# Substitutions in a minibinder against a Penaeus AlkB-like protein

The target was putative alpha-ketoglutarate-dependent dioxygenase alkB-like 6 isoform X2 from Penaeus, possibly a single domain of it.

Target sequence: MDRQCVKLTQSLCPQWLQHQMDRITGLGVFGEKKPNHVLVNEYLPGQGIMPHEDGPLFYPTITTISLGGPCQLNLYRPHTSMQNHSEEQDEGTENGEQNGEENSNNLEYDLEARYVGSLLLEARSLLVLQEDLYVTFLHGIEETKQDVVTDRILNLGSCTVNVGDTVERSTRISLTIRHVPRVIKAKLLLGKNRR

Starting minibinder sequence: MKSLEIFFFEDGYPVFRPVDEDGGIRSPSDSNAALIIFRKGDDIILRFPPDENEESVREKVKEIRKKNPELELLAVFLLENGEAYVYDNF

Folding the sequences together gives this model.
């Protein structure tokens, strides 16, 4: 009956998570801001995420704690600023009538040509992507069950592996900790969508 | 891929927002989500339970602790039919 009273007297942020967010704040990577957002992802072997940028809604720093199994985070140069000489045609010829198959092939070829390297994210590591790496570059994780260690791993000197090793994927949990400016709680709660 | 998005506010009451398997963001009002957090010594272990209602999550926590008695439950985040709960024991 008095479950409301218990909720009002208890912290809703687990102490462990608050401690991690405080440690990251202490690194100064958010300037004078404090992280107020956590995205928890679970990656099973064979799961990944397509190359992307996190977008303009966040303070331009990504911090990610990795738990469990390792993965490789791939980095790619941007596509969009090359309208006149990109692997895509210019806007005038690219309108909505382009073949979807052609766009898929151009995207895959485009990404391979724009690949710059990878970061090996080992258990209990902290990744920080700031500035140009946040606002300009794309990052993604391939849908594979294992990764081959290559000399394109930019943080190899901080890792426990050697070029040529095969690293098996296992379940990975990521805690991506960011700052969302001007978040309004009511806006997040609005929009009860009835079927 | 399972995901849970958590926003923290100065009032101490976070908002949970489930994320689609393809990265789309959903409204919490008609969504379910759950996340179980354990400590094993110096390690933190997180589990997304398969069924996201209070009764099923309680059973899952009991099952995990029975098989792994060394685990200390730190928290359960539960979003059930638009209502958010945080438990520090179960």
């Amino acid at each position: 009956m008095d479950r409301q009273c218990v909720k009002l007297t208890q912290s809703l942020c687990p102490q462990w998570l608050q401690h991690q967010m405080d440690r990251i704040t202490g690194l100064g990577v958010f300037g004078e801001k404090k992280p107020n957002h956590v995205l928890v992802n679970e990656y099973l072997p064979g799961q990944g995420i397509m190359p992307h940028e996190d977008g303009p809604l966040f303070y331009p720093t990504i911090t990610t704690i990795s738990l469990g199994g390792p993965c490789q985070l791939n980095l790619y140069r941007p596509h969009t600023s090359m309208q006149n000489h990109s692997e895509e045609q210019d806007e005038g010829t690219e309108n909505g009538e382009q073949n979807g198959e052609e766009n898929s092939n151009n995207l895959e070829y485009d990404l391979e040509a724009r690949y710059v390297g990878s970061l090996l994210l080992e258990a209990r590591s902290l990744l920080v992507l700031q500035e140009d790496l946040y606002v300009t570059f794309l990052h993604g994780i391939e849908e594979t069950k294992q990764d081959v260690v290559t000399d394109r791993i930019l943080n190899l000197g901080s890792c426990t592996v050697n070029v040529g090793d095969t690293v098996e994927r296992s379940t990975r949990i990521s805690l991506t900790i960011r700052h969302v400016p001007r978040v309004i709680k009511a806006k997040l709660l609005l929009g009860k969508n009835r079927r | 891929m399972k995901s849970l998005e958590i926003f923290f506010f100065e009032d101490g009451y976070p908002v949970f927002r489930p994320v689609d398997e393809d990265g789309g963001i959903r409204s919490p009002s008609d969504s379910n989500a759950a996340l179980i957090i354990f400590r094993k010594g110096d390690d933190i272990i997180l589990r997304f339970p398969p069924d996201e209602n209070e009764e099923s999550v309680r059973e899952k926590v009991k099952e995990i602790r029975k098989k792994n008695p060394e685990l200390e439950l730190l928290a359960v985040f539960l979003l059930e039919n638009g209502e958010a709960y945080v438990y520090d024991n179960f």

All structures and outcomes described here were computed, and none was measured in an experiment.

## Trial 1: Lys2Leu and Glu5Ser

Substituting Lys2Leu and Glu5Ser in the starting binder was predicted to impair binding. In the binder's first strand, Lys2 had formed a backbone hydrogen bond with target Glu42, and Glu5 had hydrogen-bonded to target His37. Serine may have been too short to reach the histidine, but the variant could not be placed reliably on the target. The starting design remained the parent sequence, the best so far and the basis for the next trial.

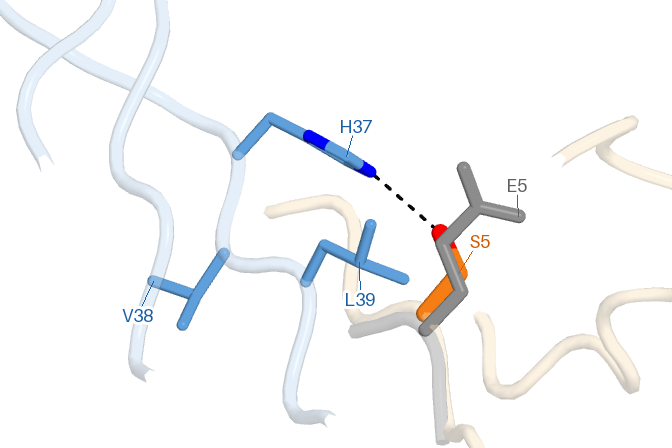
Glu5Ser near target His37, Val38 and Leu39, with the old side chain gray, the new one orange and target residues blue. The close-ups each come from a single predicted structure, whose polar contacts are dashed; the text goes by what most predictions agree on, which may be fewer bonds.

## Trial 2: Phe8His and Tyr85Pro

With Phe8His and Tyr85Pro, the binder ranked far worse. Binder Phe8 had nestled among target Cys13, Leu17, Met21, Asn36 and Val38, while binder Tyr85 had touched target Lys7. No dependable complex emerged. Histidine is polar for such a largely hydrophobic site, and proline removes a backbone hydrogen-bond donor from a strand, so either could have been responsible.

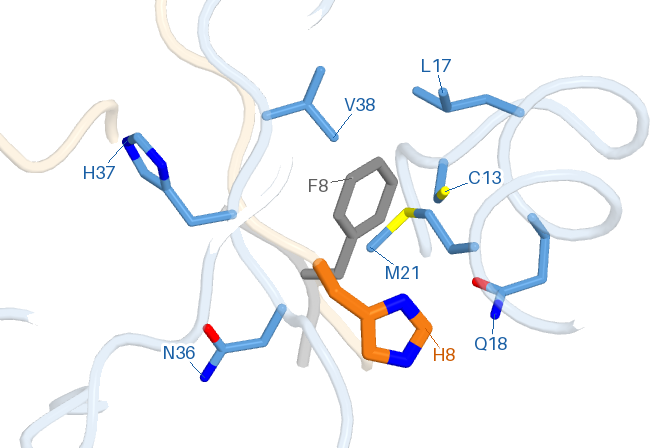
Phe8His among target Cys13, Leu17, Met21, Asn36 and Val38.

## Trial 3: Phe7Asn

Phe7Asn alone reduced predicted binding. The binder's ring had rested against target His37, Val183 and Leu188, and the asparagine variant had no well-defined position on the target. In this parent sequence, a small amide apparently could not replace that nonpolar surface.

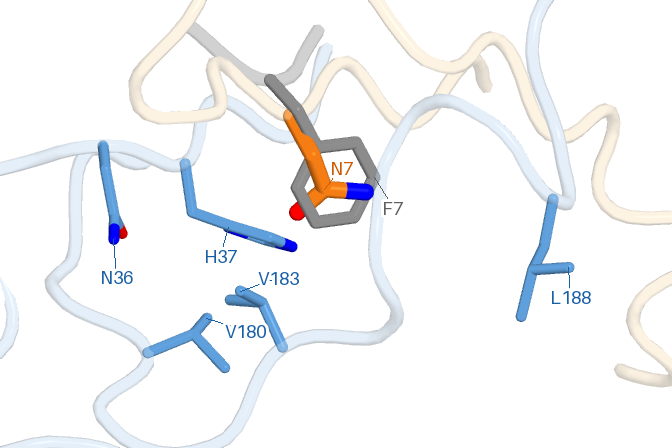
Phe7Asn beside target His37, Val183 and Leu188.

## Trial 4: Phe7Ala

Phe7Ala also ranked worse. Alanine only grazed target Asn36 and His37, and the binder moved: its Phe8 lost target Met21 and Val38, and its Phe9 lost target Leu188. In this setting the ring seemed to have helped seat its neighbours, and the parent sequence kept it.

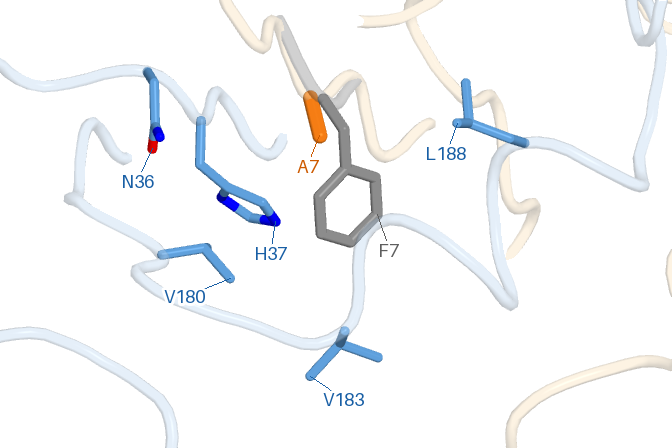
Phe7Ala beside target Asn36, His37, Val183 and Leu188.

## Trial 5: Phe9Trp, Tyr13Phe and Tyr87Trp

The modelled interaction got weaker with Phe9Trp, Tyr13Phe and Tyr87Trp. Binder Phe9 had lain against target Val183, Lys185 and Leu188, whereas tryptophan met Arg182 and Lys185. Binder residue 13 lost its contact with target Leu12 and its hydrogen bond to Lys185, and binder residue 87 moved from target Arg3 to Cys5.

The repositioned binder gained a salt bridge from its Glu54 to target Arg3 but lost that from its Asp11 to target Lys185. Keeping all three positions aromatic was not enough to preserve the fit.

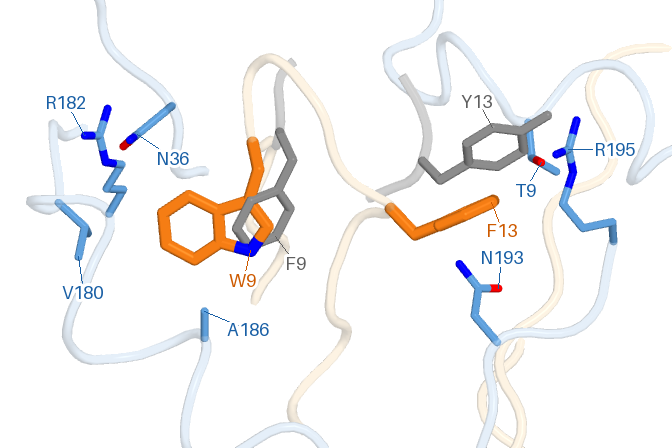
Phe9Trp and Tyr13Phe with target Thr9, Asn36, Val180 and Arg182.

## Trial 6: Phe9Gln, Ser27Phe and Asp43Gln

Phe9Gln, Ser27Phe and Asp43Gln together were predicted to be severely damaging. They removed the ring at binder position 9 and the charge that had paired binder Asp43 with target Arg124; binder Ser27 had made no lasting contact. Either loss might have mattered, but the complex was too uncertain to interpret.

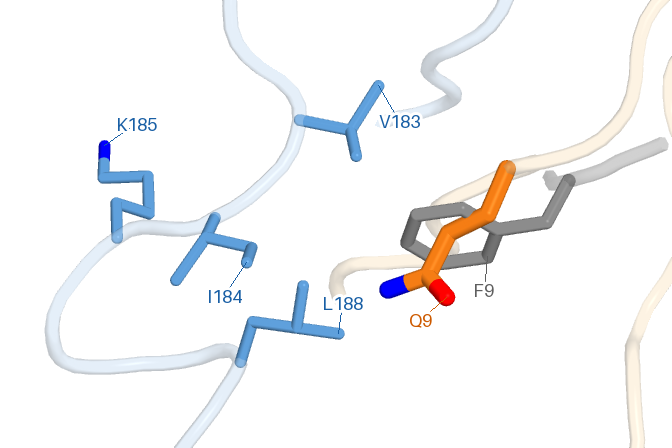
Phe9Gln near target Val183, Lys185 and Leu188.

## Trial 7: Lys2Gln and Ser27Gln

Predicted binding was reduced by Lys2Gln with Ser27Gln, and no reliable arrangement was found. Binder Lys2 had engaged target Glu42 through the backbone, which glutamine shares, and binder Ser27 had no regular partner. The old contacts therefore offered little explanation.

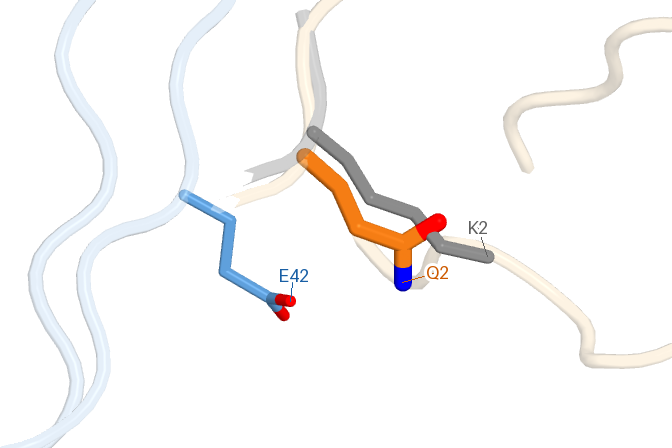
Lys2Gln next to target Glu42.

## Trial 8: Lys2Ala

Lys2Ala by itself ranked far worse, again without a trustworthy complex. Alanine could in principle have made the same backbone bond to target Glu42, so the binder's side chain evidently mattered for another reason. Its length or its charge near the glutamate may have helped, although the contacts did not show this.

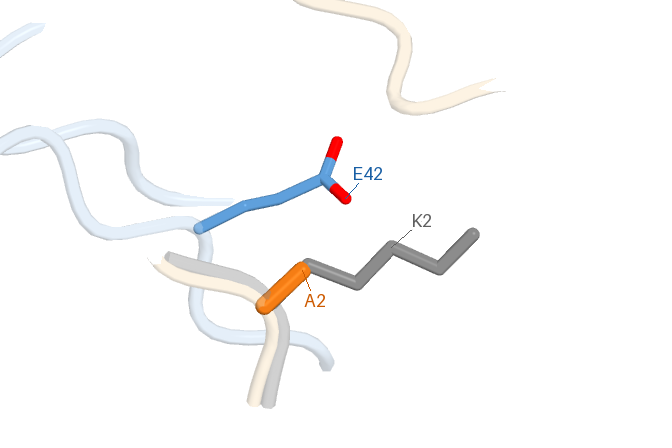
Lys2Ala next to target Glu42.

## Trial 9: Phe7Thr, Phe48Val and Asp88Glu

Combining Phe7Thr, Phe48Val and Asp88Glu was predicted to impair binding greatly. Besides the ring at position 7, the binder lost a loop phenylalanine that had covered target Val40 and Glu42. Binder Asp88 had made no persistent contact. The variant's placement was uncertain, and no single substitution could be blamed. The parent sequence was still the starting design.

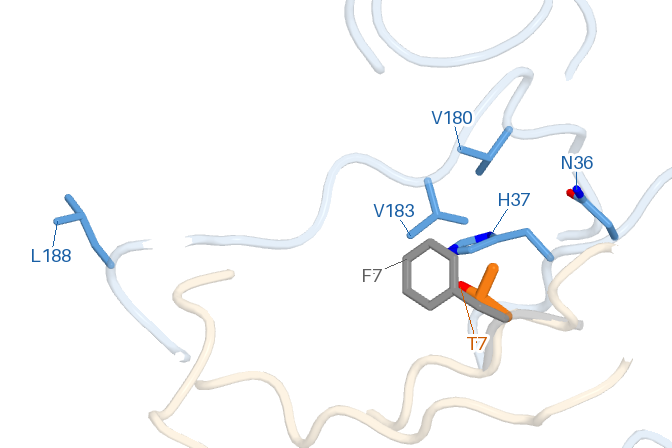
Phe7Thr beside target Asn36, His37, Val183 and Leu188.

## Trial 10: Asp30Asn and Ala75Ser

Asp30Asn with Ala75Ser was predicted to improve binding greatly. Binder Ala75, in the sixth strand, had only brushed target Pro14. Serine sat against that proline and hydrogen-bonded to target Trp16, while Asn30 gave up the salt bridge its predecessor had made with target Arg195. As the binder resettled, its Val86 also reached target Pro14, and its Phe7 and Phe9 left target Val183.

A small hydroxyl group plausibly suited this site by meeting the tryptophan's polar ring nitrogen without crowding the proline. Neither substitution was tried alone, however, and both entered the parent sequence.

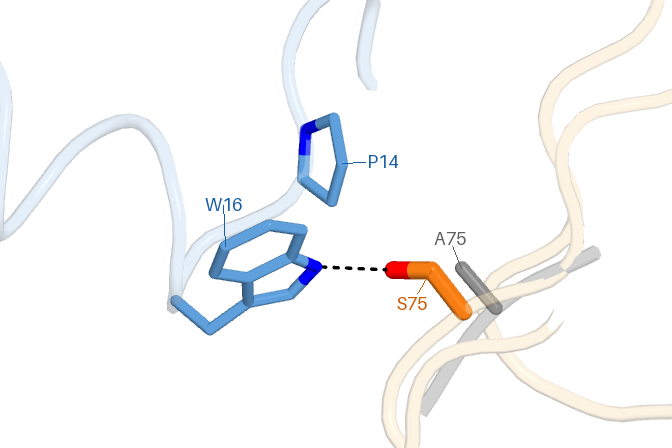
Ala75Ser beside target Pro14 and Trp16.

## Trial 11: Phe48Leu

Phe48Leu made the modelled interaction much weaker. In the new parent sequence, binder Phe48 had spanned target Val40, Glu42 and Ile173. Leucine retained only Val40, and the binder shifted. Hydrophobicity alone seemed insufficient, perhaps because a shorter, branched side chain could not extend across the target's strand. Phenylalanine was kept.

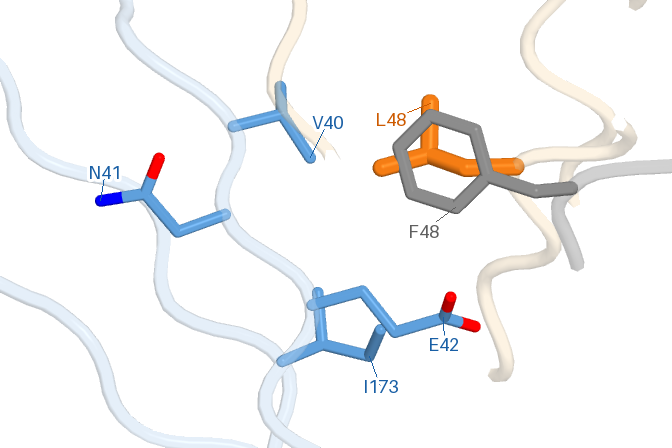
Phe48Leu with target Val40, Asn41, Glu42 and Ile173.

## Trial 12: Phe9Glu

Phe9Glu was predicted to be damaging. Binder Phe9 had leaned on target Lys185 and Leu188. Glutamate formed no salt bridge with that lysine; in an altered complex it instead touched target Lys7 and made a backbone hydrogen bond with target Leu8. The original site probably favoured a ring against the lysine's hydrocarbon stem over an opposite charge.

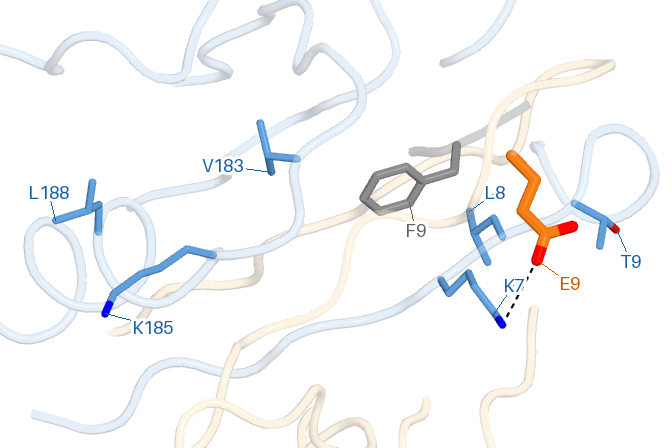
Phe9Glu with target Lys7, Leu8, Lys185 and Leu188.

## Trial 13: Lys2Arg, Phe9Asp and Ile25Val

The combination of Lys2Arg, Phe9Asp and Ile25Val ranked worse. Binder Arg2 preserved the backbone bond to target Glu42, but Asp9 only skimmed target Val183 and Lys185, and binder residue 25 lost its faint contact with target Leu188. The result was consistent with a preference for phenylalanine at position 9, without isolating it. None was retained.

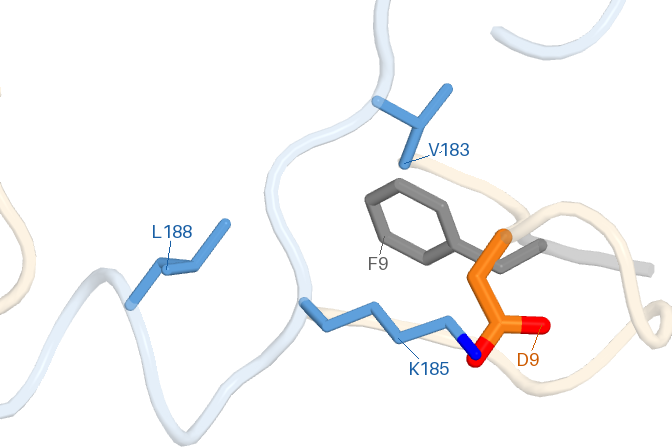
Phe9Asp near target Val183, Lys185 and Leu188.

## Trial 14: Phe8Tyr and Phe77Asn

Predicted binding fell sharply with Phe8Tyr and Phe77Asn, and the binder could not be positioned with confidence. Its Phe8 had contacted target Cys13, Leu17 and Asn36, and its Phe77 had covered target Pro14. Both substitutions brought polar groups to largely nonpolar contacts, a likely cost that could not be divided between them.

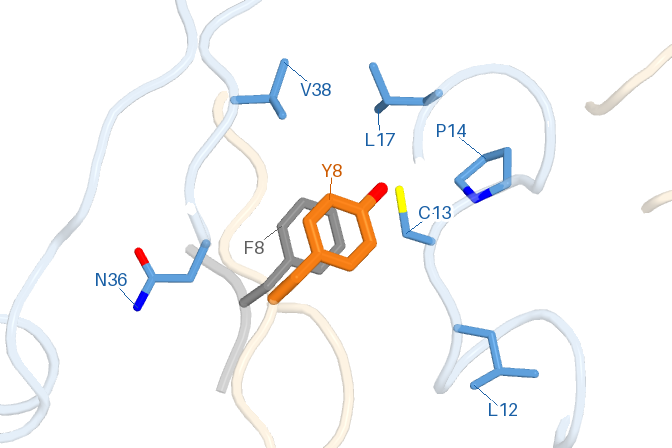
Phe8Tyr among target Cys13, Leu17, Asn36 and Val38.

## Trial 15: Phe7Thr, Pro14Val and Tyr85Thr

Phe7Thr, Pro14Val and Tyr85Thr were together predicted to be advantageous. Binder Phe7 had touched target His37, Val180 and Leu188; threonine kept Val180, added Asn36 and hydrogen-bonded to His37. Binder Pro14 had made no stable contact, but valine touched target Ser11 and formed a backbone hydrogen bond with target Thr9. In the adjusted complex, binder Gly12 also paired with the backbone of target Ser11. Binder residue 85 had no steady partner before or after.

Valine suits a strand and supplies the backbone NH that proline lacks, which may have allowed the new pairing. Phe7Thr had also appeared in the lower-ranking trial 9, so its own contribution remained uncertain. All three joined the parent sequence.

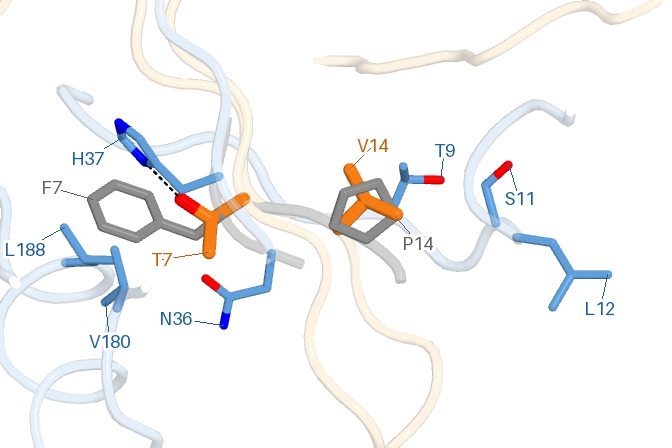
Phe7Thr and Pro14Val with target Thr9, Ser11, Asn36, His37 and Val180.

## Trial 16: Arg17Ile, Leu79Tyr and Val86Ile

Predicted binding was essentially unchanged by Arg17Ile, Leu79Tyr and Val86Ile. Binder residues 17 and 79 lost their contacts with target Val6 and Lys7, respectively, and residue 86 went from resting on target Ser11 to lightly touching Ser11 and Pro14. These contacts appeared to contribute little, and the parent sequence stayed as it was.

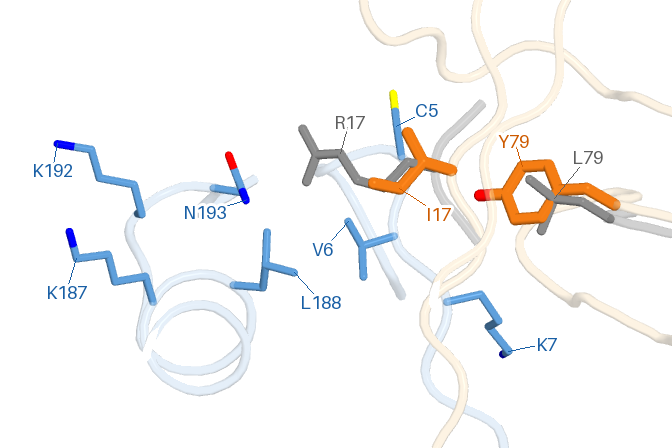
Arg17Ile and Leu79Tyr near target Val6 and Lys7.

## Trial 17: Ala84Thr

Ala84Thr alone ranked better and was carried forward. Binder Ala84, in the seventh strand, had lain against target Thr9 with a backbone hydrogen bond, whereas threonine only grazed Thr9 and Ser11. The local contacts thus did not explain the gain.

It may have come from the accompanying movement. Binder Phe8 regained target Met21 and Asn36, and binder Met1 made a backbone hydrogen bond to target Gln47, although binder Glu5 and Ile6 lost some packing.

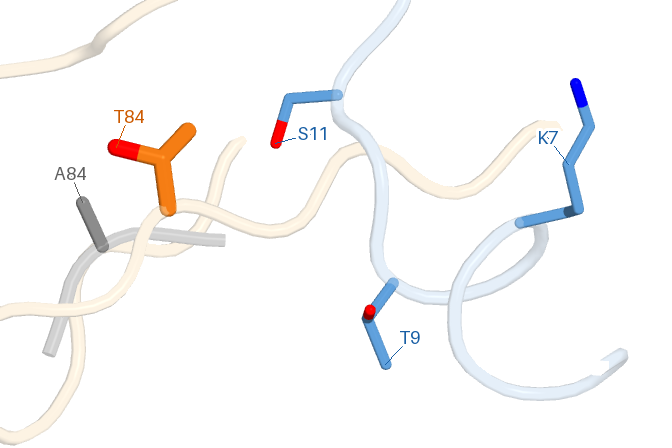
Ala84Thr near target Lys7, Thr9 and Ser11.

## Trial 18: Leu4Val and Phe48Met

Leu4Val with Phe48Met was predicted to be tolerated, ranking about level with the parent sequence. Binder Val4 kept the backbone bond to target Val40 and added side-chain contact with it. Binder Met48 lost target Ile173 but covered Val40, Asn41 and Glu42. Its long, flexible chain may have reached where leucine had not, or Val4 may have compensated. Neither was adopted.

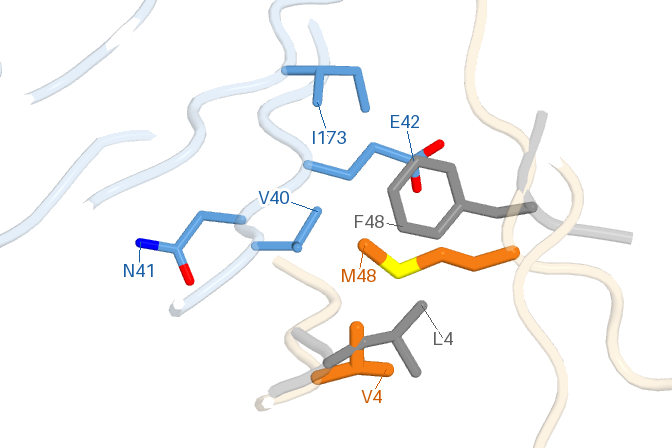
Phe48Met and Leu4Val with target Val40, Asn41, Glu42 and Ile173.

## The final design

The best design came from trial 17 and carried Phe7Thr, Pro14Val, Asp30Asn, Ala75Ser, Ala84Thr and Tyr85Thr. It ranked far better than the starting binder, and its interface was predicted with confidence.

Final sequence: MKSLEITFFEDGYVVFRPVDEDGGIRSPSNSNAALIIFRKGDDIILRFPPDENEESVREKVKEIRKKNPELELLSVFLLENGETTVYDNF

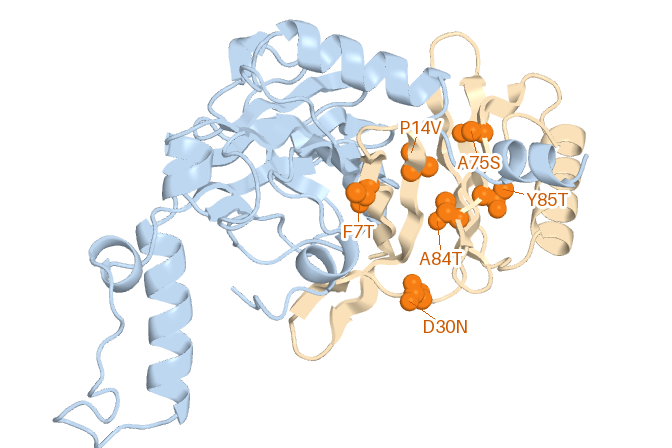
The final complex, with the target pale blue, the binder pale orange and side chains that differ from the start shown as orange spheres.

## What the predictions favoured

The predictions favoured a binder strand running along the target's strand from Asn36 to Glu42. Binder residues 2, 4, 6 and 8 supplied the backbone hydrogen bonds, while Ser3 and Glu5 bonded to target Asn41 and His37. Lysine was best kept at binder position 2.

Large nonpolar side chains were preferred around this pairing: binder Phe8 against target Cys13, Leu17 and Met21, Phe9 against target Val183 and Lys185, and Phe48 across target Val40 and Glu42. Methionine was a possible alternative at position 48, and threonine served at position 7 alongside other substitutions.

Around target Pro14 and Trp16, the favoured binder offered hydrophobic Ile37, Ile44, Leu74, Phe77 and Val86, with Ser75 as a small hydrogen-bonding partner. It placed Val14 and Thr84 near target Ser11 and kept Asp43 paired with target Arg124.

The predictions argued against alanine at binder position 2, acidic residues at 9 and short branched side chains at 48. Polar replacements for Phe8 or Phe77 and proline at position 85 also appeared unwise, though these were tried only in combinations.